The target was mono-ADP-ribosyltransferase C3 from Hathewaya limosa, a bacterial enzyme that modifies Rho GTPases. Its site combined a helical surface with neighboring strands and loops, and the binder was a 74-residue minibinder.

Target sequence: PYADSFKEFTNIDEARAWGDKQFAKYKLSSSEKNALTIYTRNAARINGPLRANQGNTNGLPADIRKEVEQIDKSFTKMQTPENIILFRGDDPGYLGPDFENTILNRDGTINKAVFEQVKLRFKGKDRKEYGYISTSLVNGSAFAGRPIITKFKVLDGSKAGYIEPISTFKGQLEVLLPRSSTYTISDMQIAPNNKQIIITALLKR

Starting binder: MSLLEQVKELFKDESFVTPVELKGRVYVSVEAEDGRELIEKLKEFAREKGLKFKLTEVIITSLRPPFYSAYVKR

Predicted structure:
Amino acid sequence: PYADSFKEFTNIDEARAWGDKQFAKYKLSSSEKNALTIYTRNAARINGPLRANQGNTNGLPADIRKEVEQIDKSFTKMQTPENIILFRGDDPGYLGPDFENTILNRDGTINKAVFEQVKLRFKGKDRKEYGYISTSLVNGSAFAGRPIITKFKVLDGSKAGYIEPISTFKGQLEVLLPRSSTYTISDMQIAPNNKQIIITALLKR
Amino acid sequence: MSLLEQVKELFKDESFVTPVELKGRVYVSVEAEDGRELIEKLKEFAREKGLKFKLTEVIITSLRPPFYSAYVKR
């Protein structure tokens, strides 16, 4: 199914119109909207404990557990109606301590020998994120210059929430993916500019 | 004061910092442009009190301010 066509937005106005239409269909409760807005204001408050506790909410403070419950509940209402591409940019720390300080040459280009080692480590492997995953409908210039660009292939019917209308960070066209999501890194390429690694990630349902 | 209460006091003026204790470790997780400075504050606190310190994650992404997470423990 990942070989099928995927909608990829290159025009921000079209992406916003599509996303706003999705948001209107979700019918989120006031408590679900509030939990999502609070999440966007201070995502580390939620994602930090989730990562530290490997996705287990037992033992977390009650207010954090309540917010996680409401965000998770909102994903019962937030699905994509078609195959879409979502974008996320990261710094080299994404690749871990073995690579984060060596993957870039002094001039900011990708070290090709290190990149071959990176491919051996990550290509074809699954990766799990215990927190919620922030992505965007567009590969925009907000926080531009990130050396790692991930293109998530997200299948029709997958949990994915366009939350721009209630986000503290306007203009990102954010699509939130569920906590404890797993994805397969199916491809890694050096971009034509020689300064970015383009990752294709297959989000598991 | 417990370790958790001491860390909360350390960050009393940074209301977005919410320390959480898990299995004897007190975690500080922040998303802020000055997050590295806040984590250095925790590291120095650990040095002064003879505590263990570990920087556990740094995530710098296009969609959020930089994320830092670290813990202290006895």
């Amino acid at each position: 199914p990942y070989a099928d066509s995927f909608k990829e937005f290159t025009n921000i106005d079209e992406a916003r119109a599509w996303g706003d239409k999705q948001f209107a269909k979700y019918k989120l409760s006031s408590s679900e909207k509030n939990a999502l807005t609070i999440y966007t204001r201070n995502a580390a408050r939620i994602n930090g404990p989730l990562r530290a506790n490997q996705g287990n909410t037992n033992g977390l403070p009650a207010d954090i557990r309540k917010e996680v419950e409401q965000i998770d509940k909102s994903f019962t209402k937030m699905q994509t109606p078609e195959n879409i591409i979502l974008f996320r940019g990261d710094d080299p720390g994404y690749l871990g301590p073995d690579f984060e300080n060596t993957i870039l040459n002094r001039d900011g280009t990708i070290n090709k020998a290190v990149f071959e080692q990176v491919k051996l480590r990550f290509k074809g492997k699954d990766r799990k994120e215990y927190g919620y995953i922030s992505t965007s409908l567009v590969n925009g210039s907000a926080f531009a210059g990130r050396p790692i660009i991930t293109k998530f292939k997200v299948l029709d019917g997958s949990k994915a929430g366009y939350i721009e209308p209630i986000s503290t960070f306007k203009g990102q066209l954010e699509v939130l993916l569920p906590r404890s999501s797993t994805y397969t890194i199916s491809d890694m390429q050096i971009a034509p500019n020689n300064k970015q690694i383009i990752i294709t990630a297959l989000l598991k349902r | 004061m417990s370790l958790l209460e001491q860390v909360k006091e350390l960050f009393k003026d940074e209301s977005f910092v919410t320390p959480v204790e898990l299995k004897g470790r007190v975690y500080v997780s922040v998303e802020a442009e000055d997050g590295r400075e806040l984590i250095e504050k925790l590291k120095e606190f650990a040095r002064e009190k003879g505590l263990k310190f570990k920087l556990t994650e740094v995530i710098i992404t296009s969609l959020r301010p930089p994320f830092y997470s670290a813990y202290v423990k006895r």

All structures and outcomes here were computed, not measured, with each edit judged by its predicted interface. Every variant was built on the best design so far, the incumbent, and compared with it.

## Variant 1: E31Y

Binder E31, on the second strand, rested against target A44. With tyrosine in its place, the modelled interface deteriorated sharply, and the edit was dropped. The binder could no longer be placed reliably, perhaps because the ring was too bulky so near the target's helix.

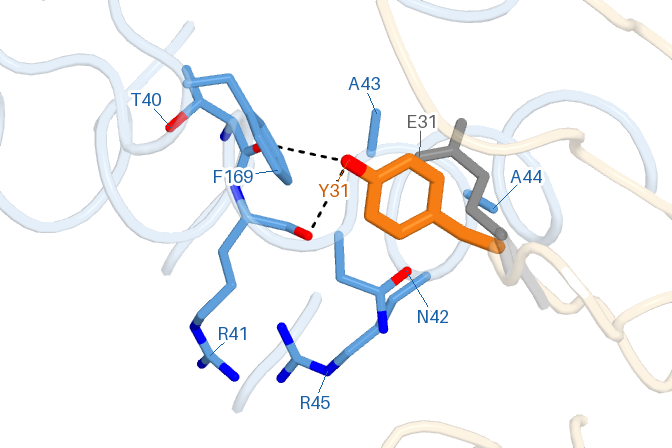
E31Y near target N42, A43 and A44, with the old side chain gray, the new one orange and target residues blue. Here and below, any dashes link polar atoms that lie close in one sampled model; the description keeps to bonds found in a majority of the models.

## Variant 2: F67Q

On the fourth strand, glutamine replaced a phenylalanine that touched target A44, G48 and R51. The edit was predicted to improve binding and was kept. Q67 touched only A44, while binder E31 gained contact with target N42 and hydrogen bonds to the backbone of A43 and A44. Removing the ring may have let the binder settle against this helix.

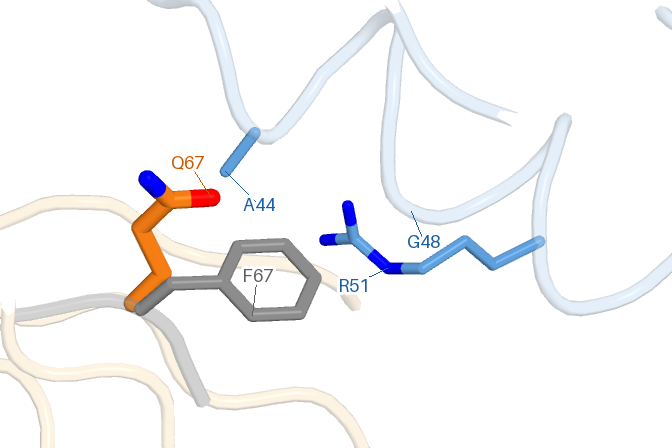
F67Q beside target A44, G48 and R51.

## Variant 3: R64D

Binder loop residue R64 lay against target T40 and A43 and formed a salt bridge with E174. Aspartate here was computed to be highly unfavorable, so arginine stayed. No dependable pose emerged, but a short acid would probably lose arginine's reach and face repulsion from E174.

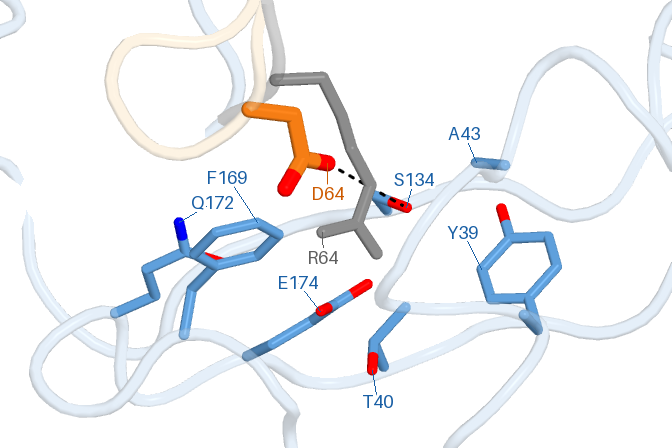
R64D among target T40, A43, F169, Q172 and E174.

## Variant 4: E31Y

Tyrosine was tried again, now that binder E31 touched target N42 and hydrogen-bonded to the backbone of A43 and A44. It was predicted to impair binding severely and was discarded. The pose was again uncertain. A carboxylate can accept hydrogen bonds from exposed amides at the start of a helix, a role tyrosine probably could not fill.

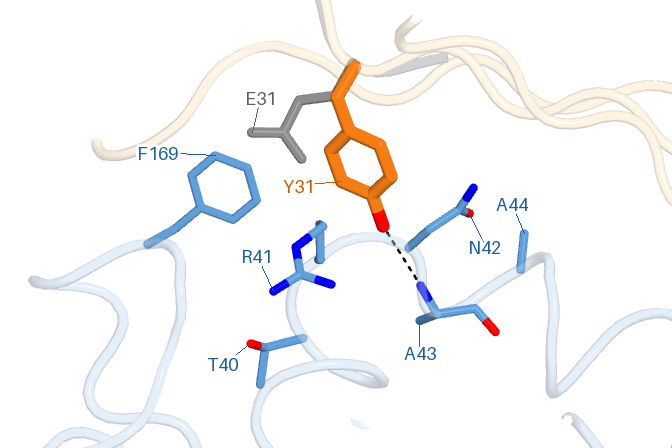
E31Y alongside target N42, A43, A44 and F169.

## Variant 5: T61R

Arginine replaced binder loop residue T61, which leaned on target R88 and hydrogen-bonded to it and to the G89 backbone. The modelled interface deteriorated greatly, and the incumbent stood. Without a trustworthy pose the cause was unclear, though a long cation beside R88 could bring both crowding and repulsion.

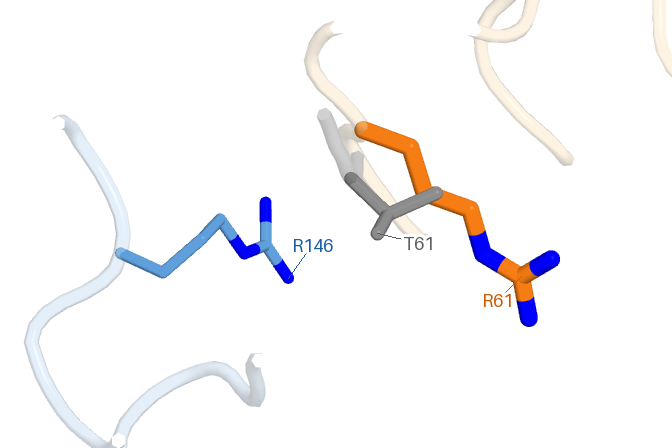
T61R with target R146.

## Variant 6: S15E

Binder S15 sat in a loop with no consistent target contact. Glutamate there was computed to be slightly favorable and was carried forward. E15 found no steady partner either. Elsewhere, binder T18 met target I64, and binder F16 lost a backbone hydrogen bond to target N42. These shifts did not clearly explain the small gain.

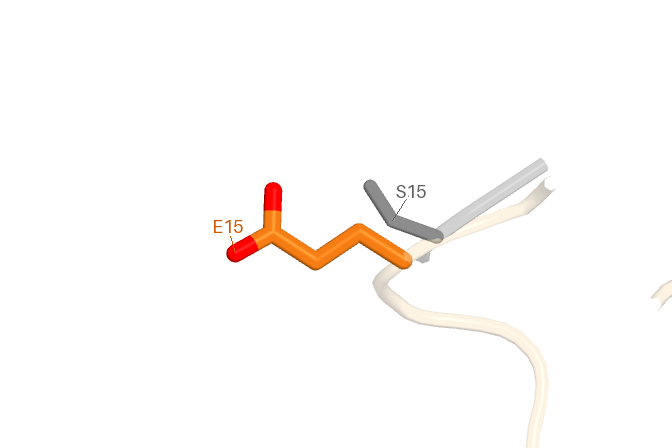
S15E, with no target residue close enough to be drawn.

## Variant 7: P19V

Valine replaced binder P19, a first-strand residue that only grazed target P61. The modelled interface improved, making this variant the incumbent. V19 had no lasting target contact, but binder E15 gained a salt bridge to target R41 and binder R64 a hydrogen bond to target Q172, while some other contacts lapsed. Valine suits a strand better than proline does, so the benefit may have come through the binder's own shape.

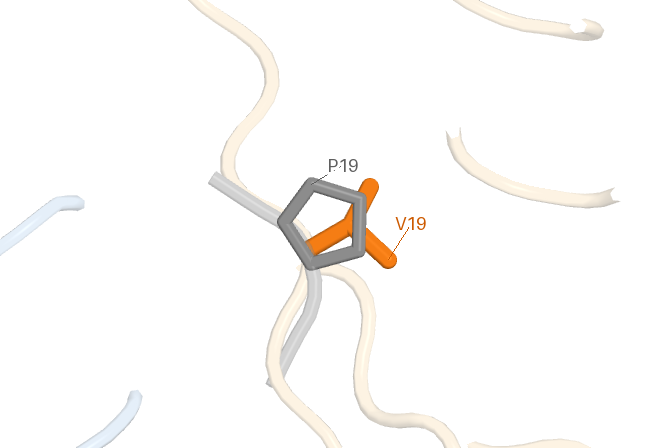
P19V, with no target residue near enough to show.

## Variant 8: E57Q

Binder E57, on the third strand, lay against target R51 in a salt bridge. Changing it to glutamine left predicted binding about the same, and the edit was not adopted. Q57 still touched R51, and binder S62 and R64 gained hydrogen bonds to the target. Either these compensated or the charge pair contributed little.

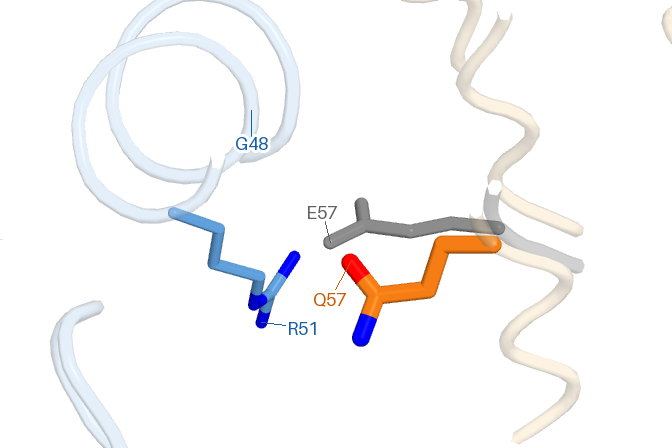
E57Q next to target G48 and R51.

## Variant 9: L63Q

Binder loop residue L63 contacted target S134, T135 and Q172, with its backbone hydrogen-bonded to Q172. Glutamine was computed to be roughly neutral, so leucine remained. Q63 kept the backbone bond and touched target R88, S134 and T135, suggesting that a hydrophobic side chain was not essential. Binder R64 meanwhile traded its bonds to target Q172 and E174 for contacts with T40 and A43.

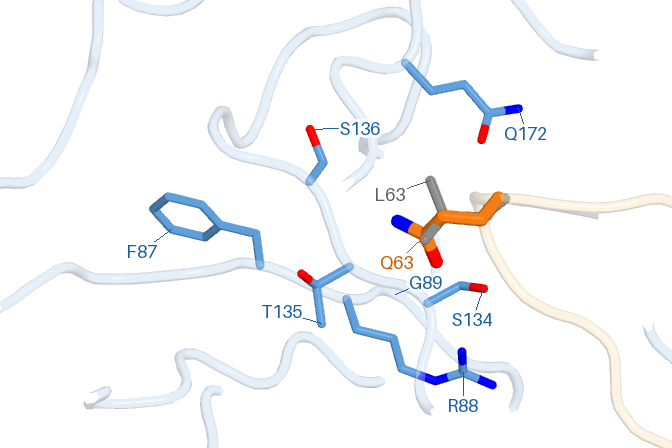
L63Q among target R88, S134, T135 and Q172.

## Variant 10: S29F

On the second strand, phenylalanine replaced a serine that barely reached target A44, G48 and P49. This edit was predicted to improve binding and joined the incumbent. F29 lay across target G48, P49 and A52, although binder V20 lost contact with P49. Those small residues leave a shallow nonpolar patch, which the ring probably covered better than serine could.

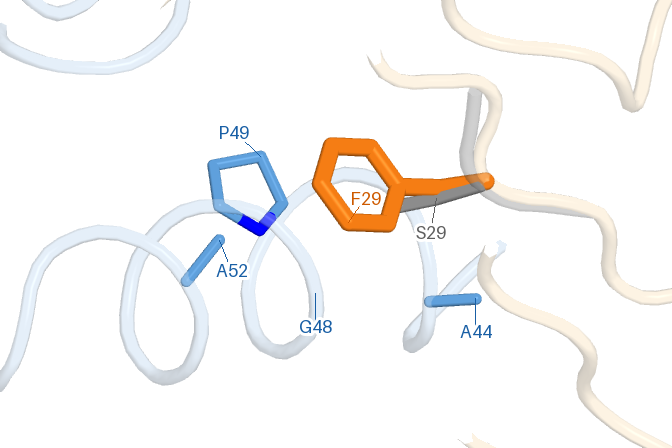
S29F beside target A44, G48, P49 and A52.

## Variant 11: I60Y

Binder loop residue I60 touched target D91, and their backbones shared a hydrogen bond. With tyrosine, the modelled interface was essentially unchanged, and the incumbent stayed. Y60 preserved both interactions, consistent with a position that worked mainly through its backbone.

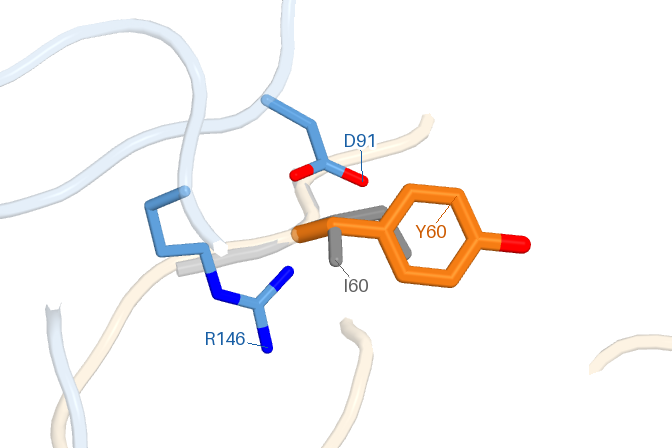
I60Y near target D91 and R146.

## Variant 12: I60E

The same isoleucine, resting on target D91, was changed to glutamate. Predicted binding hardly moved, and the edit was set aside. E60 brought a like charge close to D91 yet kept the contact and the backbone bond, again suggesting that the side chain mattered little.

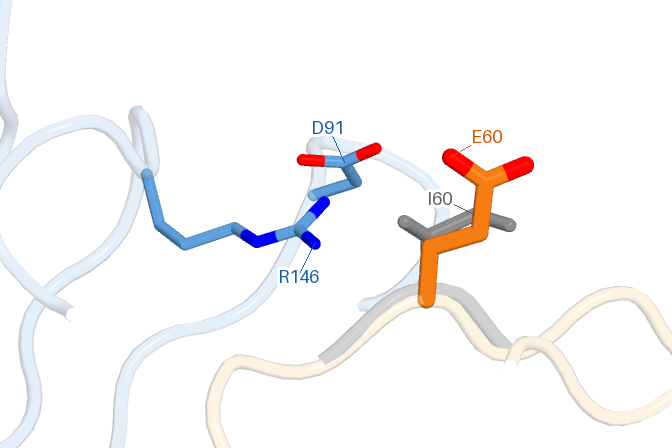
I60E near target D91 and R146.

## Variant 13: S62Q

Binder loop residue S62 touched target G89 and F143, bonding to the G89 backbone through both its own backbone and its side chain. Glutamine was computed to make little difference and was not retained. Q62 maintained those interactions and reached target R88, while binder T61 lost its bond to G89. The amide apparently stood in for the hydroxyl.

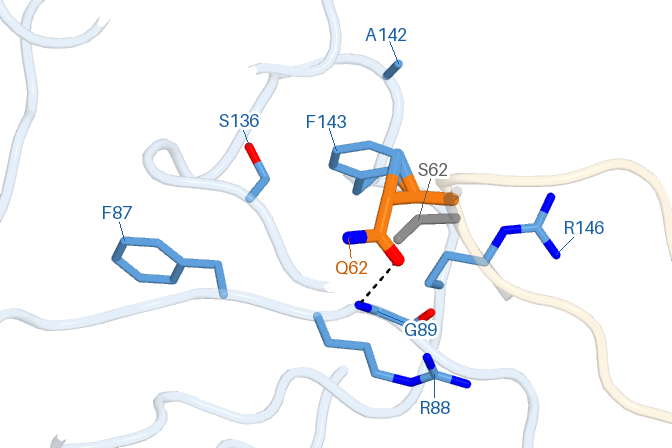
S62Q among target R88, G89 and F143.

## Variant 14: E57Q

Binder E57, still salt-bridged to target R51, was again changed to glutamine, this time with F29 present. The modelled interface held about level, so glutamate stayed. Q57 scarcely brushed R51, strengthening the inference that this pairing added little.

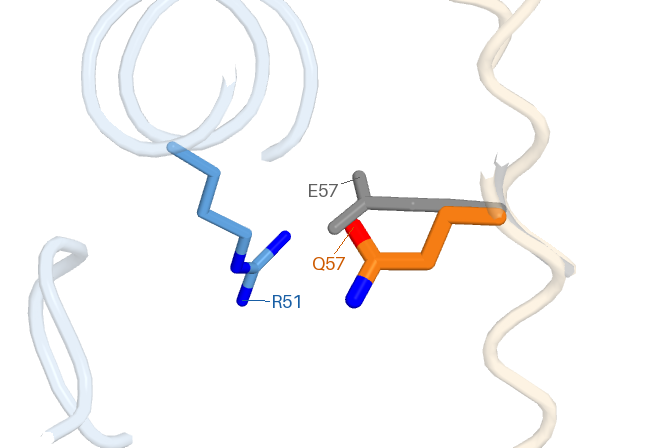
E57Q with target R51.

## Variant 15: E31W

Tryptophan replaced binder E31, which still touched target N42 and bonded to the backbone of A43 and A44. The edit was predicted to impair binding and was rejected. W31 spread over target T40 through A44 and F169, but without those hydrogen bonds. Binder E15 also lost its salt bridge, and binder S62 its backbone pairing with target G89. As with tyrosine, bulk seemed a poor substitute for well-placed polar bonds.

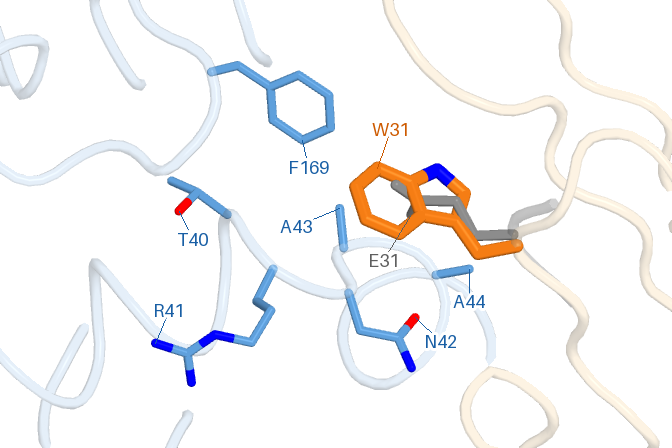
W31 from the E31W edit, with target T40 through A44 and F169.

## Variant 16: Q67W

Binder Q67 touched only target A44. Tryptophan in its place was computed to be unfavorable, and glutamine was retained. W67 reached target A44, N47, G48 and R51, while binder E57 lost its packing against R51. Both aromatics at this position touched more of the target than glutamine yet fared worse, suggesting that a large ring hindered the fit.

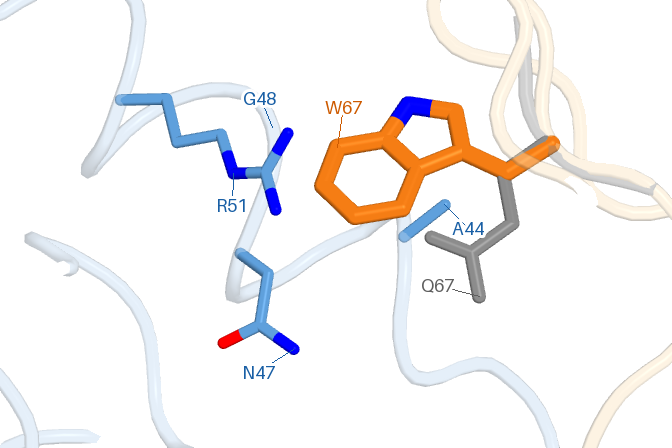
Q67W beside target A44, N47, G48 and R51.

## The resulting design

The best design carried S15E, P19V, S29F and F67Q. Its interface was modelled with confidence, and it was predicted to bind far better than the start.

Final binder: MSLLEQVKELFKDEEFVTVVELKGRVYVFVEAEDGRELIEKLKEFAREKGLKFKLTEVIITSLRPPQYSAYVKR

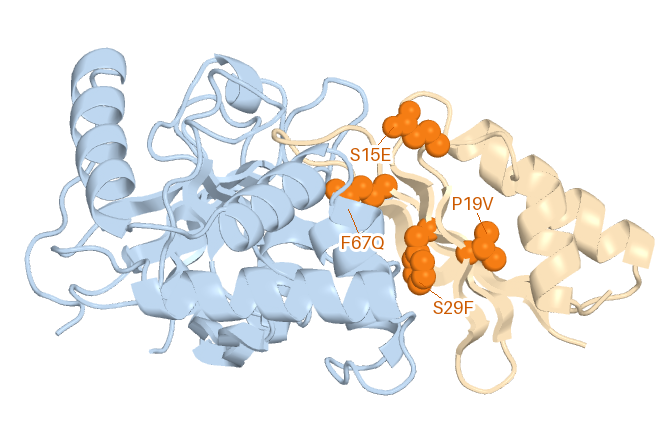
The final complex, with the target pale blue, the binder pale orange and side chains that differ from the start as orange spheres.

Along the target's helical surface, the predictions favored a binder with glutamate at 31 to meet the backbone of target A43 and A44, phenylalanine at 29 to cover target G48, P49 and A52, and glutamine at 67. They also preferred strand-friendly valine over proline at binder position 19 and, slightly, glutamate at 15, which eventually paired with target R41.

The binder's loop from 60 to 65 held the other part of the site, largely through backbone hydrogen bonds to target G89, D91 and Q172. There the predictions favored small, polar threonine at 61 and long, positive arginine at 64, near target E174. Binder positions 57, 60, 62 and 63 tolerated the edits tried without gaining from them. The choices to avoid, by these predictions, were aromatic rings at 31 and 67, arginine at 61 and aspartate at 64.